The surface this nanobody covers is formed mainly by two helices and the loops beside them, where small alanines and glycines sit among larger hydrophobic side chains and some polar ones. It belongs to a DUF541 domain-containing protein from Xanthomonadaceae. However plausible they look, the structures and binding effects here are computed, not measured.

Target sequence: MTRALGRGCAALLLALCAPWATAQVNALPSLPHLLVKGDATRDVVPDRFTVSITLSALDMQPEVARERVQANLGALLTALKSGGAIAESIDASTFSVQPEHRYESQKRVYQGIRATRQLQVTFPDAEATRAFLAGLPAGEDVQLAGIEPTFSGEAALRGELKAEAMRQTRETAALLARSYGARLGSLYSVSDVAPSFTYGVQAGHWPSSRGRGVPPPPEGPAVIFDAPDAMDSIQVTGSRITPESLAVGTVTIAEHLYAIFLLAD

Starting nanobody: QVQLQESGGGLVQPGGSLRLSCAASGSISSIFVMGWYRQVPGKERELVATILRSGYENFADSARGRFTISRGNAKNTVYLQMNNLKPEDTAVYYCWSFSFGSSIVSTWGQGTQVTVSS

Structure prediction before any mutation:
């Protein structure tokens, strides 16, 4: 009874050429289907290094604190450009002003107003990055907040990896359909986020049966698959990013896709 | 404070060479970057070449391959060797330094004129 409706409805839906993007991304279809995953990765040598720097100044007068941060920013921008930083990459838009207190002899003592500006800048190679950071003082006014290695061709590479991941989903779905004596139908959905759904079975666990004859519908809220299979971000595995370690290792760029294909008879 | 004294500018024919010198004095122990900027009247100063304490060199595209930068004794003197000079290299050349001390300090020299014309 359920299969007769599934075959007819699936064929009609394909004939209407409706875009599948309007269906719920995380909902399983009621028709026979396959859920498949595509994974594509590439290890690349980073060619861009984004450095985060915090500028701050403390003064009893907010205007003085702000003026010191602005003066230090101006001088630092010139030094960054002179050190080979990519001028277009400089972003100093984040700014805050907050009161500061310190505890002295069991009392909270007002210290003044701290002006803080976050600066991000990108260097075109590890040598330029290392050379600049080696001279950066340890102090309150200018602090290194972090270094992130990246790849300038990342957008294009992600496009290539996504196409590869898509190809993998189609190939895997076709193989599975053939192996179980079915034919591959149309794409139902595709997402770069793992579908969130509850199966009655996971590794080593079976749902309890009740005597009602109809299993409860899957619930949306509480069970999330918590083992991510792919990373969309750059990974630096097994190393701490320091000025001395910038020339070591590669970064992994990964794309993953989840596709649901309908089955045909 | 850091003081910068430039020398070596002048008039030269196209294809010629000049060597600029900049000596730093005063509170020089924390100089991080020294180098050269240039300014054509009516325009902003632009980078020519710099050298970091580490020895890392940075050049503007217009200078790369034609100019070299070096640091002298005790790292308080910087030289700019300019070869194969072109009329578009005509500008006032300023020595510049940047220091991380108790505060961030940058200093400009007074400038030296370089003129490339026949």
């Amino acid at each position: 009874m359920t299969r007769a409706l599934g075959r007819g409805c699936a064929a009609l839906l394909l004939a209407l050429c409706a875009p599948w993007a309007t269906a719920q991304v995380n909902a399983l279809p009621s028709l026979p289907h396959l859920l498949v995953k595509g994974d594509a990765t590439r290890d690349v040598v980073p060619d861009r290094f984004t450095v985060s720097i915090t500028l701050s100044a403390l003064d009893m007068q907010p205007e003085v604190a702000r003026e010191r941060v602005q003066a230090n920013l101006g001088a630092l921008l010139t030094a960054l450009k002179s050190g080979g930083a990519i001028a277009e990459s400089i972003d100093a838009s984040t700014f805050s002003v907050q009161p500061e207190h310190r505890y002295e002899s069991q009392k909270r003592v007002y210290q003044g107003i701290r002006a803080t500006r976050q600066l991000q800048v990108t260097f075109p190679d590890a040598e330029a990055t290392r050379a600049f950071l080696a001279g950066l003082p340890a102090g309150e006014d200018v602090q290194l907040a972090g270094i992130e290695p990246t790849f300038s061709g990342e957008a294009a590479l992600r496009g290539e990896l996504k196409a590869e991941a898509m190809r993998q989903t189609r190939e895997t779905a076709a193989l599975l359909a053939r192996s179980y004596g079915a034919r591959l139908g149309s794409l139902y959905s595709v997402s770069d986020v793992a579908p969130s759904f509850t199966y009655g079975v996971q590794a080593g666990h079976w749902p309890s049966s009740r005597g009602r004859g109809v299993p409860p519908p899957p619930e949306g809220p509480a069970v999330i698959f918590d083992a991510p299979d792919a990373m969309d971000s750059i990974q630096v595995t097994g190393s701490r990013i320091t000025p001395e370690s910038l020339a070591v290792g590669t970064v992994t760029i990964a794309e993953h896709l989840y596709a649901i294909f309908l089955l045909a008879d | 404070q850091v003081q910068l004294q430039e020398s070596g500018g002048g008039l030269v024919q196209p294809g010629g060479s000049l060597r600029l010198s900049c000596a730093a004095s005063g509170s020089i122990s924390s100089i991080f970057v020294m180098g050269w900027y240039r300014q054509v009247p009516g325009k902003e100063r632009e980078l020519v070449a710099t050298i970091l304490r580490s020895g890392y060199e940075n050049f503007a595209d217009s200078a790369r391959g034609r100019f070299t930068i070096s640091r002298g004794n005790a790292k308080n003197t910087v030289y700019l060797q300019m070869n194969n000079l072109k009329p578009e290299d005509t500008a006032v050349y300023y020595c510049w330094s940047f220091s991380f001390g108790s505060s961030i300090v940058s200093t400009w020299g007074q400038g030296t004129q370089v003129t490339v014309s026949s």

Residues are numbered sequentially along each chain, not by an antibody scheme. Every swap is in the binder.

## Trial 1: Trimming three side chains

Problem: The binder's Phe32, in CDR1, rests on target Phe132 and Gly135. In CDR3, Phe100 covers target Gly135, Leu136 and Pro137, and Ile104 meets target Asn72 and Val142. What happens with leucine in place of both phenylalanines and valine in place of Ile104?

Solution: The combination is predicted to be deleterious. No reliable pose emerges. Smaller side chains may cover the target less well, but no single swap can be blamed.

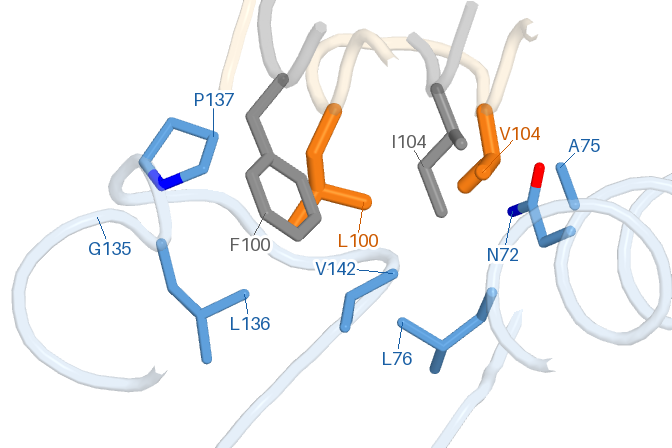
Leucine in place of Phe100 and valine in place of Ile104 near target Asn72, Pro137 and Val142, with old side chains gray, new ones orange and target residues blue. These views use one predicted model apiece and draw its polar contacts as dashes; the description keeps to bonds found in a majority of the models.

## Trial 2: Proline in CDR1

Problem: The binder's Val33 only grazes target Ser82. How does proline in place of Val33 fare?

Solution: It is predicted to be deleterious, and the binder's placement becomes uncertain. Proline restricts the backbone and removes an amide hydrogen, which may disturb CDR1.

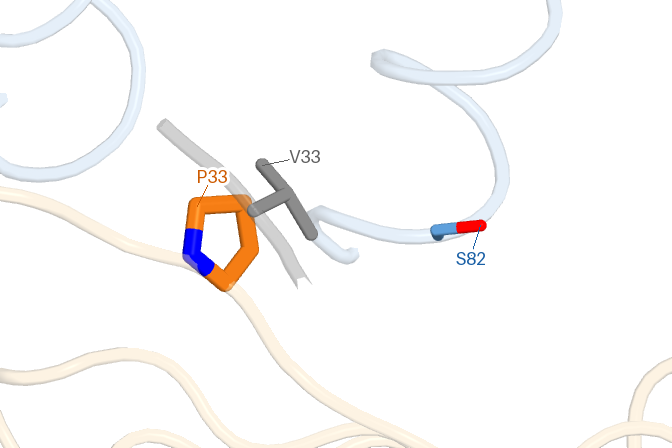
Proline in place of Val33, beside target Ser82.

## Trial 3: A charge in CDR2

Problem: The binder's Leu52 lies against target Ala131. What about lysine in place of Leu52?

Solution: This swap is predicted to be strongly deleterious. There is no dependable pose to inspect, but burying a charge against a nonpolar patch is probably costly.

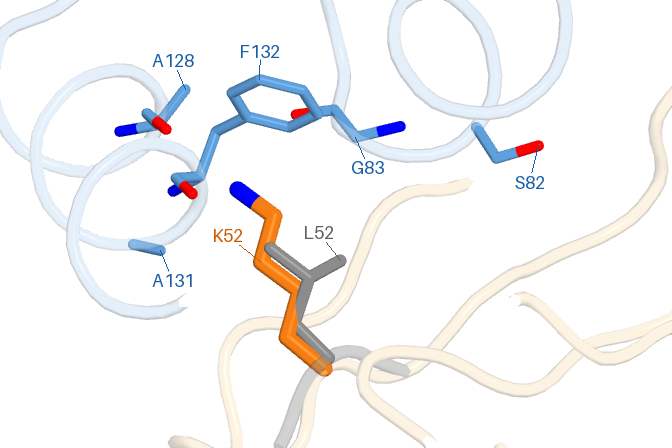
Lysine in place of Leu52, overlaid on the earlier pose near target Ala128, Ala131 and Phe132.

## Trial 4: One ring from each loop

Problem: Phe32 contacts target Phe132 and Gly135, CDR2's Tyr56 spans target Glu127, Ala128 and Ala131, and CDR3's Phe98 sits on target Ala75, Leu76 and Ala79. What follows from methionine in place of Phe32, serine in place of Tyr56 and valine in place of Phe98?

Solution: The predicted effect is strongly deleterious, with no convincing complex. Removing three rings at once likely strips packing from both helices.

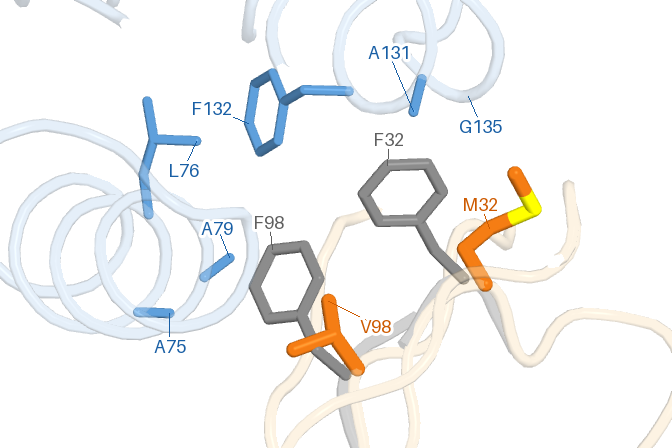
Valine in place of Phe98 and methionine in place of Phe32, overlaid on the earlier pose near target Leu76, Ala79 and Phe132.

## Trial 5: Shifting polarity

Problem: CDR2's Asn58 hydrogen-bonds to the target backbone at Lys81 and Ser82, while Phe32 and Phe100 both touch target Gly135. What if we put glutamate in place of Phe32, leucine in place of Asn58 and tyrosine in place of Phe100?

Solution: Together they are predicted to be deleterious, and the pose is unresolved. Leucine cannot make asparagine's side-chain hydrogen bonds, and glutamate brings charge to a hydrophobic spot, so either could contribute.

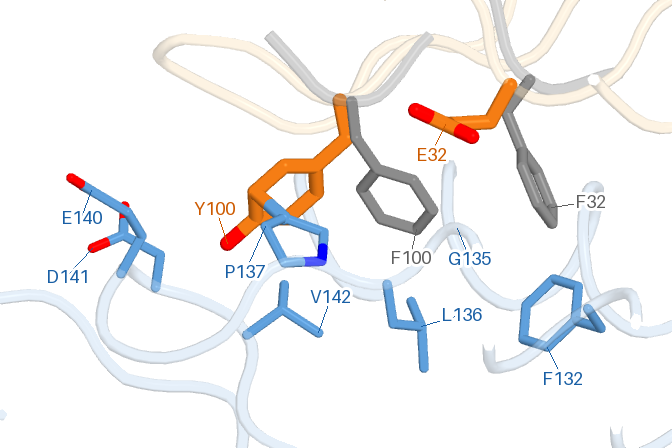
Tyrosine in place of Phe100 and glutamate in place of Phe32, near target Phe132, Gly135 and Pro137.

## Trial 6: Leucine at 32

Problem: Phe32 leans on target Phe132 and Gly135. What does leucine in place of Phe32 do alone?

Solution: It is predicted to be deleterious, so the starting nanobody remains the best design so far. No trustworthy pose results, but in this setting leucine may fill less of the space the ring occupies.

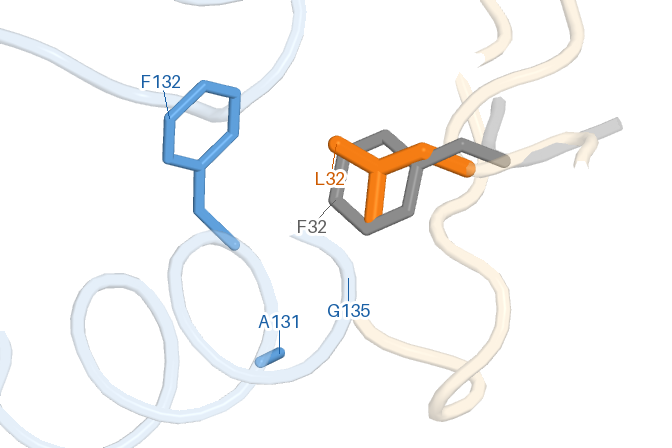
Leucine in place of Phe32, near target Ala131, Phe132 and Gly135.

## Trial 7: Moving a branch

Problem: Ile104 touches target Asn72 and Val142. Does its isomer, leucine in place of Ile104, make a difference?

Solution: The swap is predicted to be beneficial and is carried forward. Leu104 touches the same two residues, so the contacts alone do not explain the gain. Its shape may simply fit better.

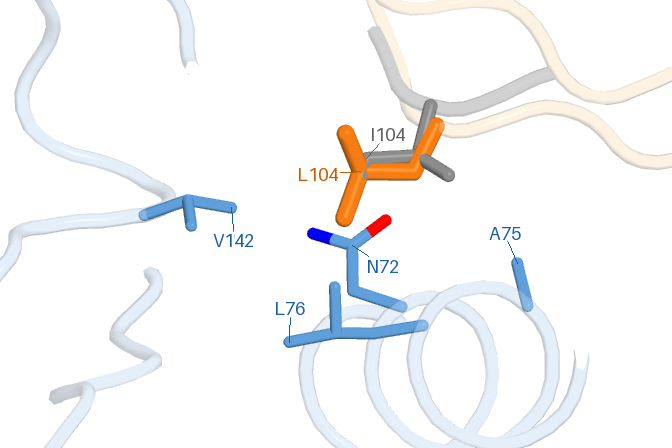
Leucine in place of Ile104, near target Asn72, Leu76 and Val142.

## Trial 8: An amide in CDR3

Problem: The binder's Ser106 just brushes target Ala75. What comes of asparagine in place of Ser106?

Solution: The change is predicted to be neutral and is not kept. Asn106 hydrogen-bonds to the backbone of target Ala75 and packs against it and Thr78. The new bond may only repay the cost of shedding water.

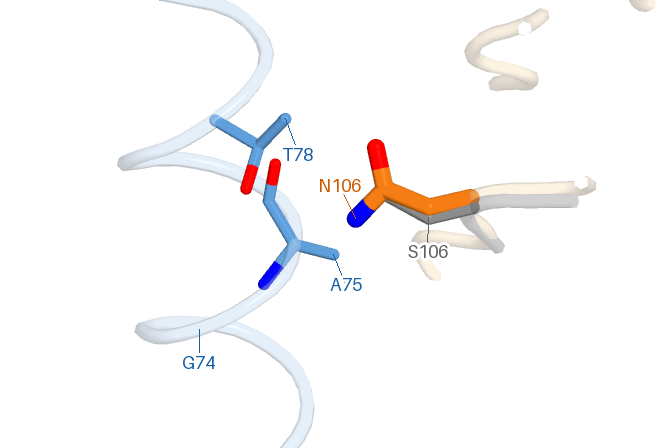
Asparagine in place of Ser106, near target Gly74, Ala75 and Thr78.

## Trial 9: Redistributing tyrosines

Problem: Phe32 and Tyr56 lie on the target helix bearing Ala131 and Phe132, and Phe98 on the one bearing Ala79. How about tyrosine in place of both Phe32 and Phe98, with valine in place of Tyr56?

Solution: This set is predicted to be strongly deleterious and yields no settled pose. Buried hydroxyls, the missing ring at 56, or both could be responsible.

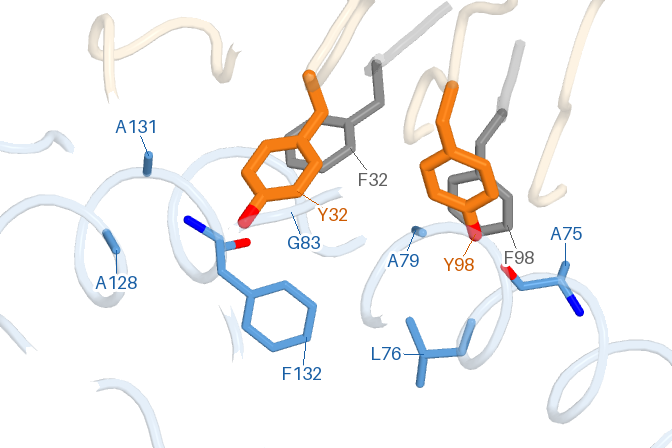
Tyrosine in place of Phe32 and Phe98, near target Leu76, Ala79 and Phe132.

## Trial 10: Serine at 32

Problem: Phe32 sits against target Phe132 and Gly135. What is the effect of serine in place of Phe32?

Solution: Serine is predicted to be deleterious. It makes no lasting contact, and although the binder's Phe100 now reaches target Phe132, that apparently does not replace the lost packing.

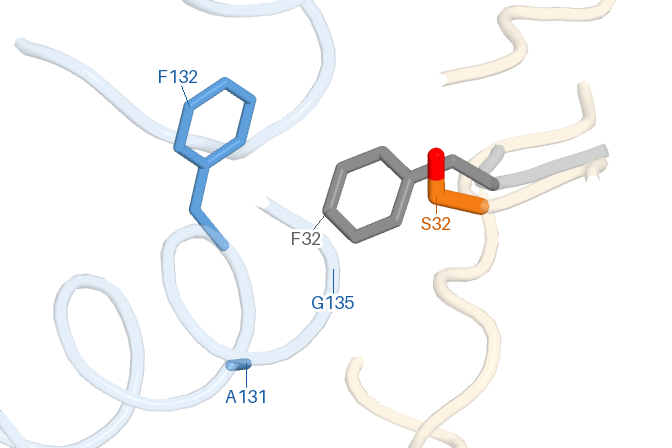
Serine in place of Phe32, near target Ala131, Phe132 and Gly135.

## Trial 11: One polar residue for another

Problem: CDR2's Thr50 nestles against target Ser82 and hydrogen-bonds to its backbone. What happens with asparagine in place of Thr50?

Solution: The result is predicted to be strongly deleterious, leaving no credible pose. The longer amide may be unable to match threonine's geometry so close to the helix.

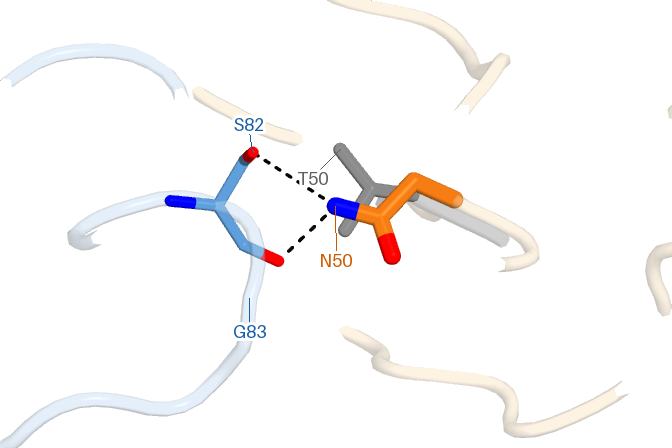
Asparagine in place of Thr50, beside target Ser82 and Gly83.

## Trial 12: An extra carbon

Problem: In the best design so far, Val33 has no consistent contact with the target. What does isoleucine in place of Val33 do?

Solution: It is predicted to be strongly beneficial and joins Leu104. Ile33 reaches target Ala79 and Phe132, one on each helix, probably filling a gap. The binder's Leu52 also gains target Phe132, while Phe98 loses target Leu76.

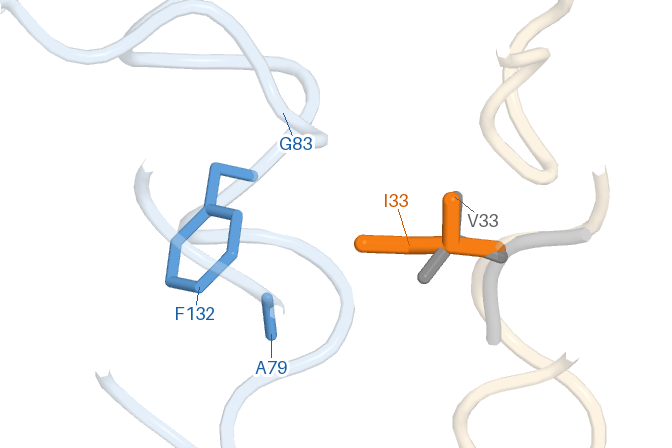
Isoleucine in place of Val33, near target Ala79, Gly83 and Phe132.

## Trial 13: Trading ring and branch

Problem: Ile33 bridges target Ala79 and Phe132, Tyr56 covers target Glu127, Ala128 and Ala131, and CDR3's Ser103 skims target Asn72. What about tyrosine in place of Ile33, isoleucine in place of Tyr56 and asparagine in place of Ser103?

Solution: The trio is predicted to be strongly deleterious, with no clear binding pose. Tyrosine may be too bulky at 33, though the other swaps could matter too.

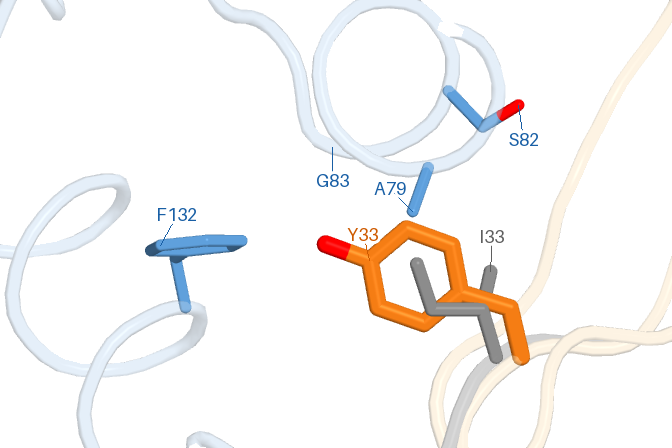
Tyrosine in place of Ile33, near target Ala79, Ser82 and Phe132.

## Trial 14: Changes across the loops

Problem: Phe32 touches target Phe132 and Gly135, Leu52 touches target Ala131 and Phe132, and Ser103 hardly reaches target Asn72. How do leucine in place of Phe32, tyrosine in place of Leu52 and proline in place of Ser103 fare?

Solution: Together they are predicted to be beneficial, and all three are kept. Tyr52 retains leucine's contacts and adds packing and a backbone hydrogen bond at target Gly83. The binder's Tyr56 gains a hydrogen bond to target Asp125, and Asn58 now meets target Gly83. Leu32 keeps only target Phe132, and Pro103 stays marginal. Since Leu32 alone is predicted to be deleterious in the starting design, Tyr52 is a plausible source of the gain, but no variant isolates it.

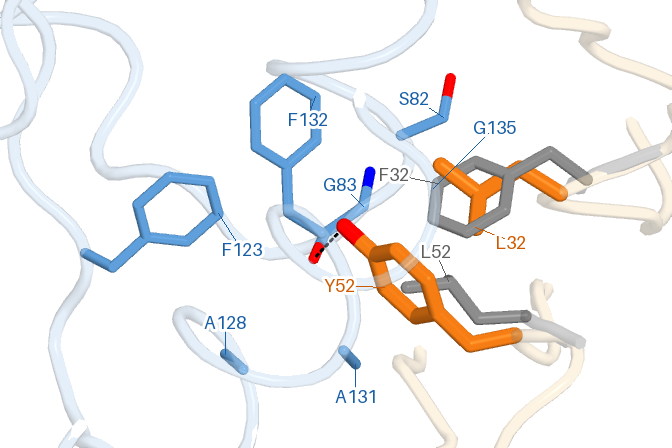
Tyrosine in place of Leu52 and leucine in place of Phe32, near target Gly83, Ala131 and Phe132.

## Trial 15: Arginine in CDR3

Problem: The binder's Ser102 hydrogen-bonds to target Asp141. What changes with arginine in place of Ser102?

Solution: The predicted effect is neutral, so serine stays. Arg102 forms a salt bridge with target Asp141, perhaps worth no more than the bond it replaces once the long side chain is immobilized.

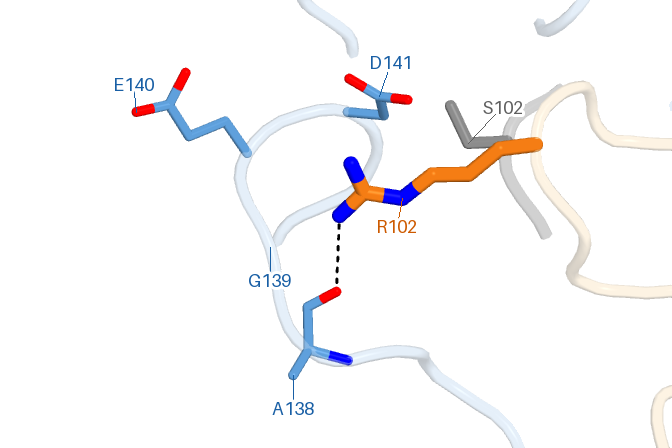
Arginine in place of Ser102, near target Glu140 and Asp141.

## What this target wants

The best design overall carries Leu32, Ile33, Tyr52, Pro103 and Leu104, a set predicted to be strongly beneficial relative to the start, and its interface is modelled with confidence.

Final nanobody: QVQLQESGGGLVQPGGSLRLSCAASGSISSILIMGWYRQVPGKERELVATIYRSGYENFADSARGRFTISRGNAKNTVYLQMNNLKPEDTAVYYCWSFSFGSPLVSTWGQGTQVTVSS

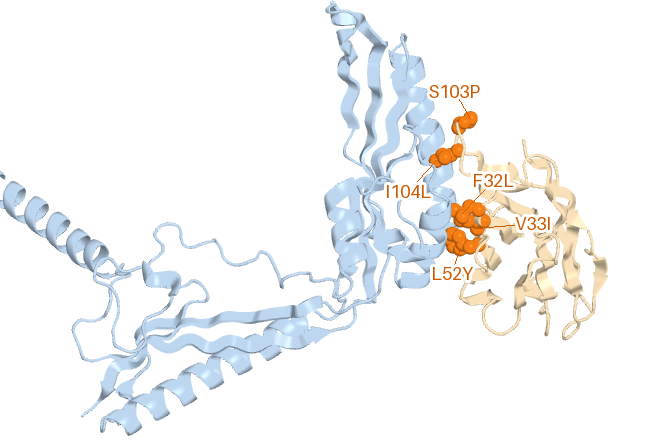
The final complex, with the target pale blue, the binder pale orange and side chains that differ from the start as orange spheres.

The predictions favor hydrophobic cover for the target's helices. The binder's Trp96 and Phe98 lie around target Ala79, and Phe100 covers target Phe132 and Gly135 to Pro137. Shape matters, with isoleucine preferred at binder position 33 and leucine at 104. Position 32 favors phenylalanine in single swaps, though leucine serves alongside Ile33, Tyr52 and Pro103.

They also favor well-placed polar groups. The binder's Tyr37, Thr50, Tyr52 and Asn58 hydrogen-bond around target Ser82 and Gly83, mostly to backbone, and Tyr56 reaches target Asp125.

The predictions argue against lysine at 52, asparagine at 50, proline at 33, serine at 32 and removing several interface rings together. New polar contacts from positions 102 and 106 bring no clear predicted gain.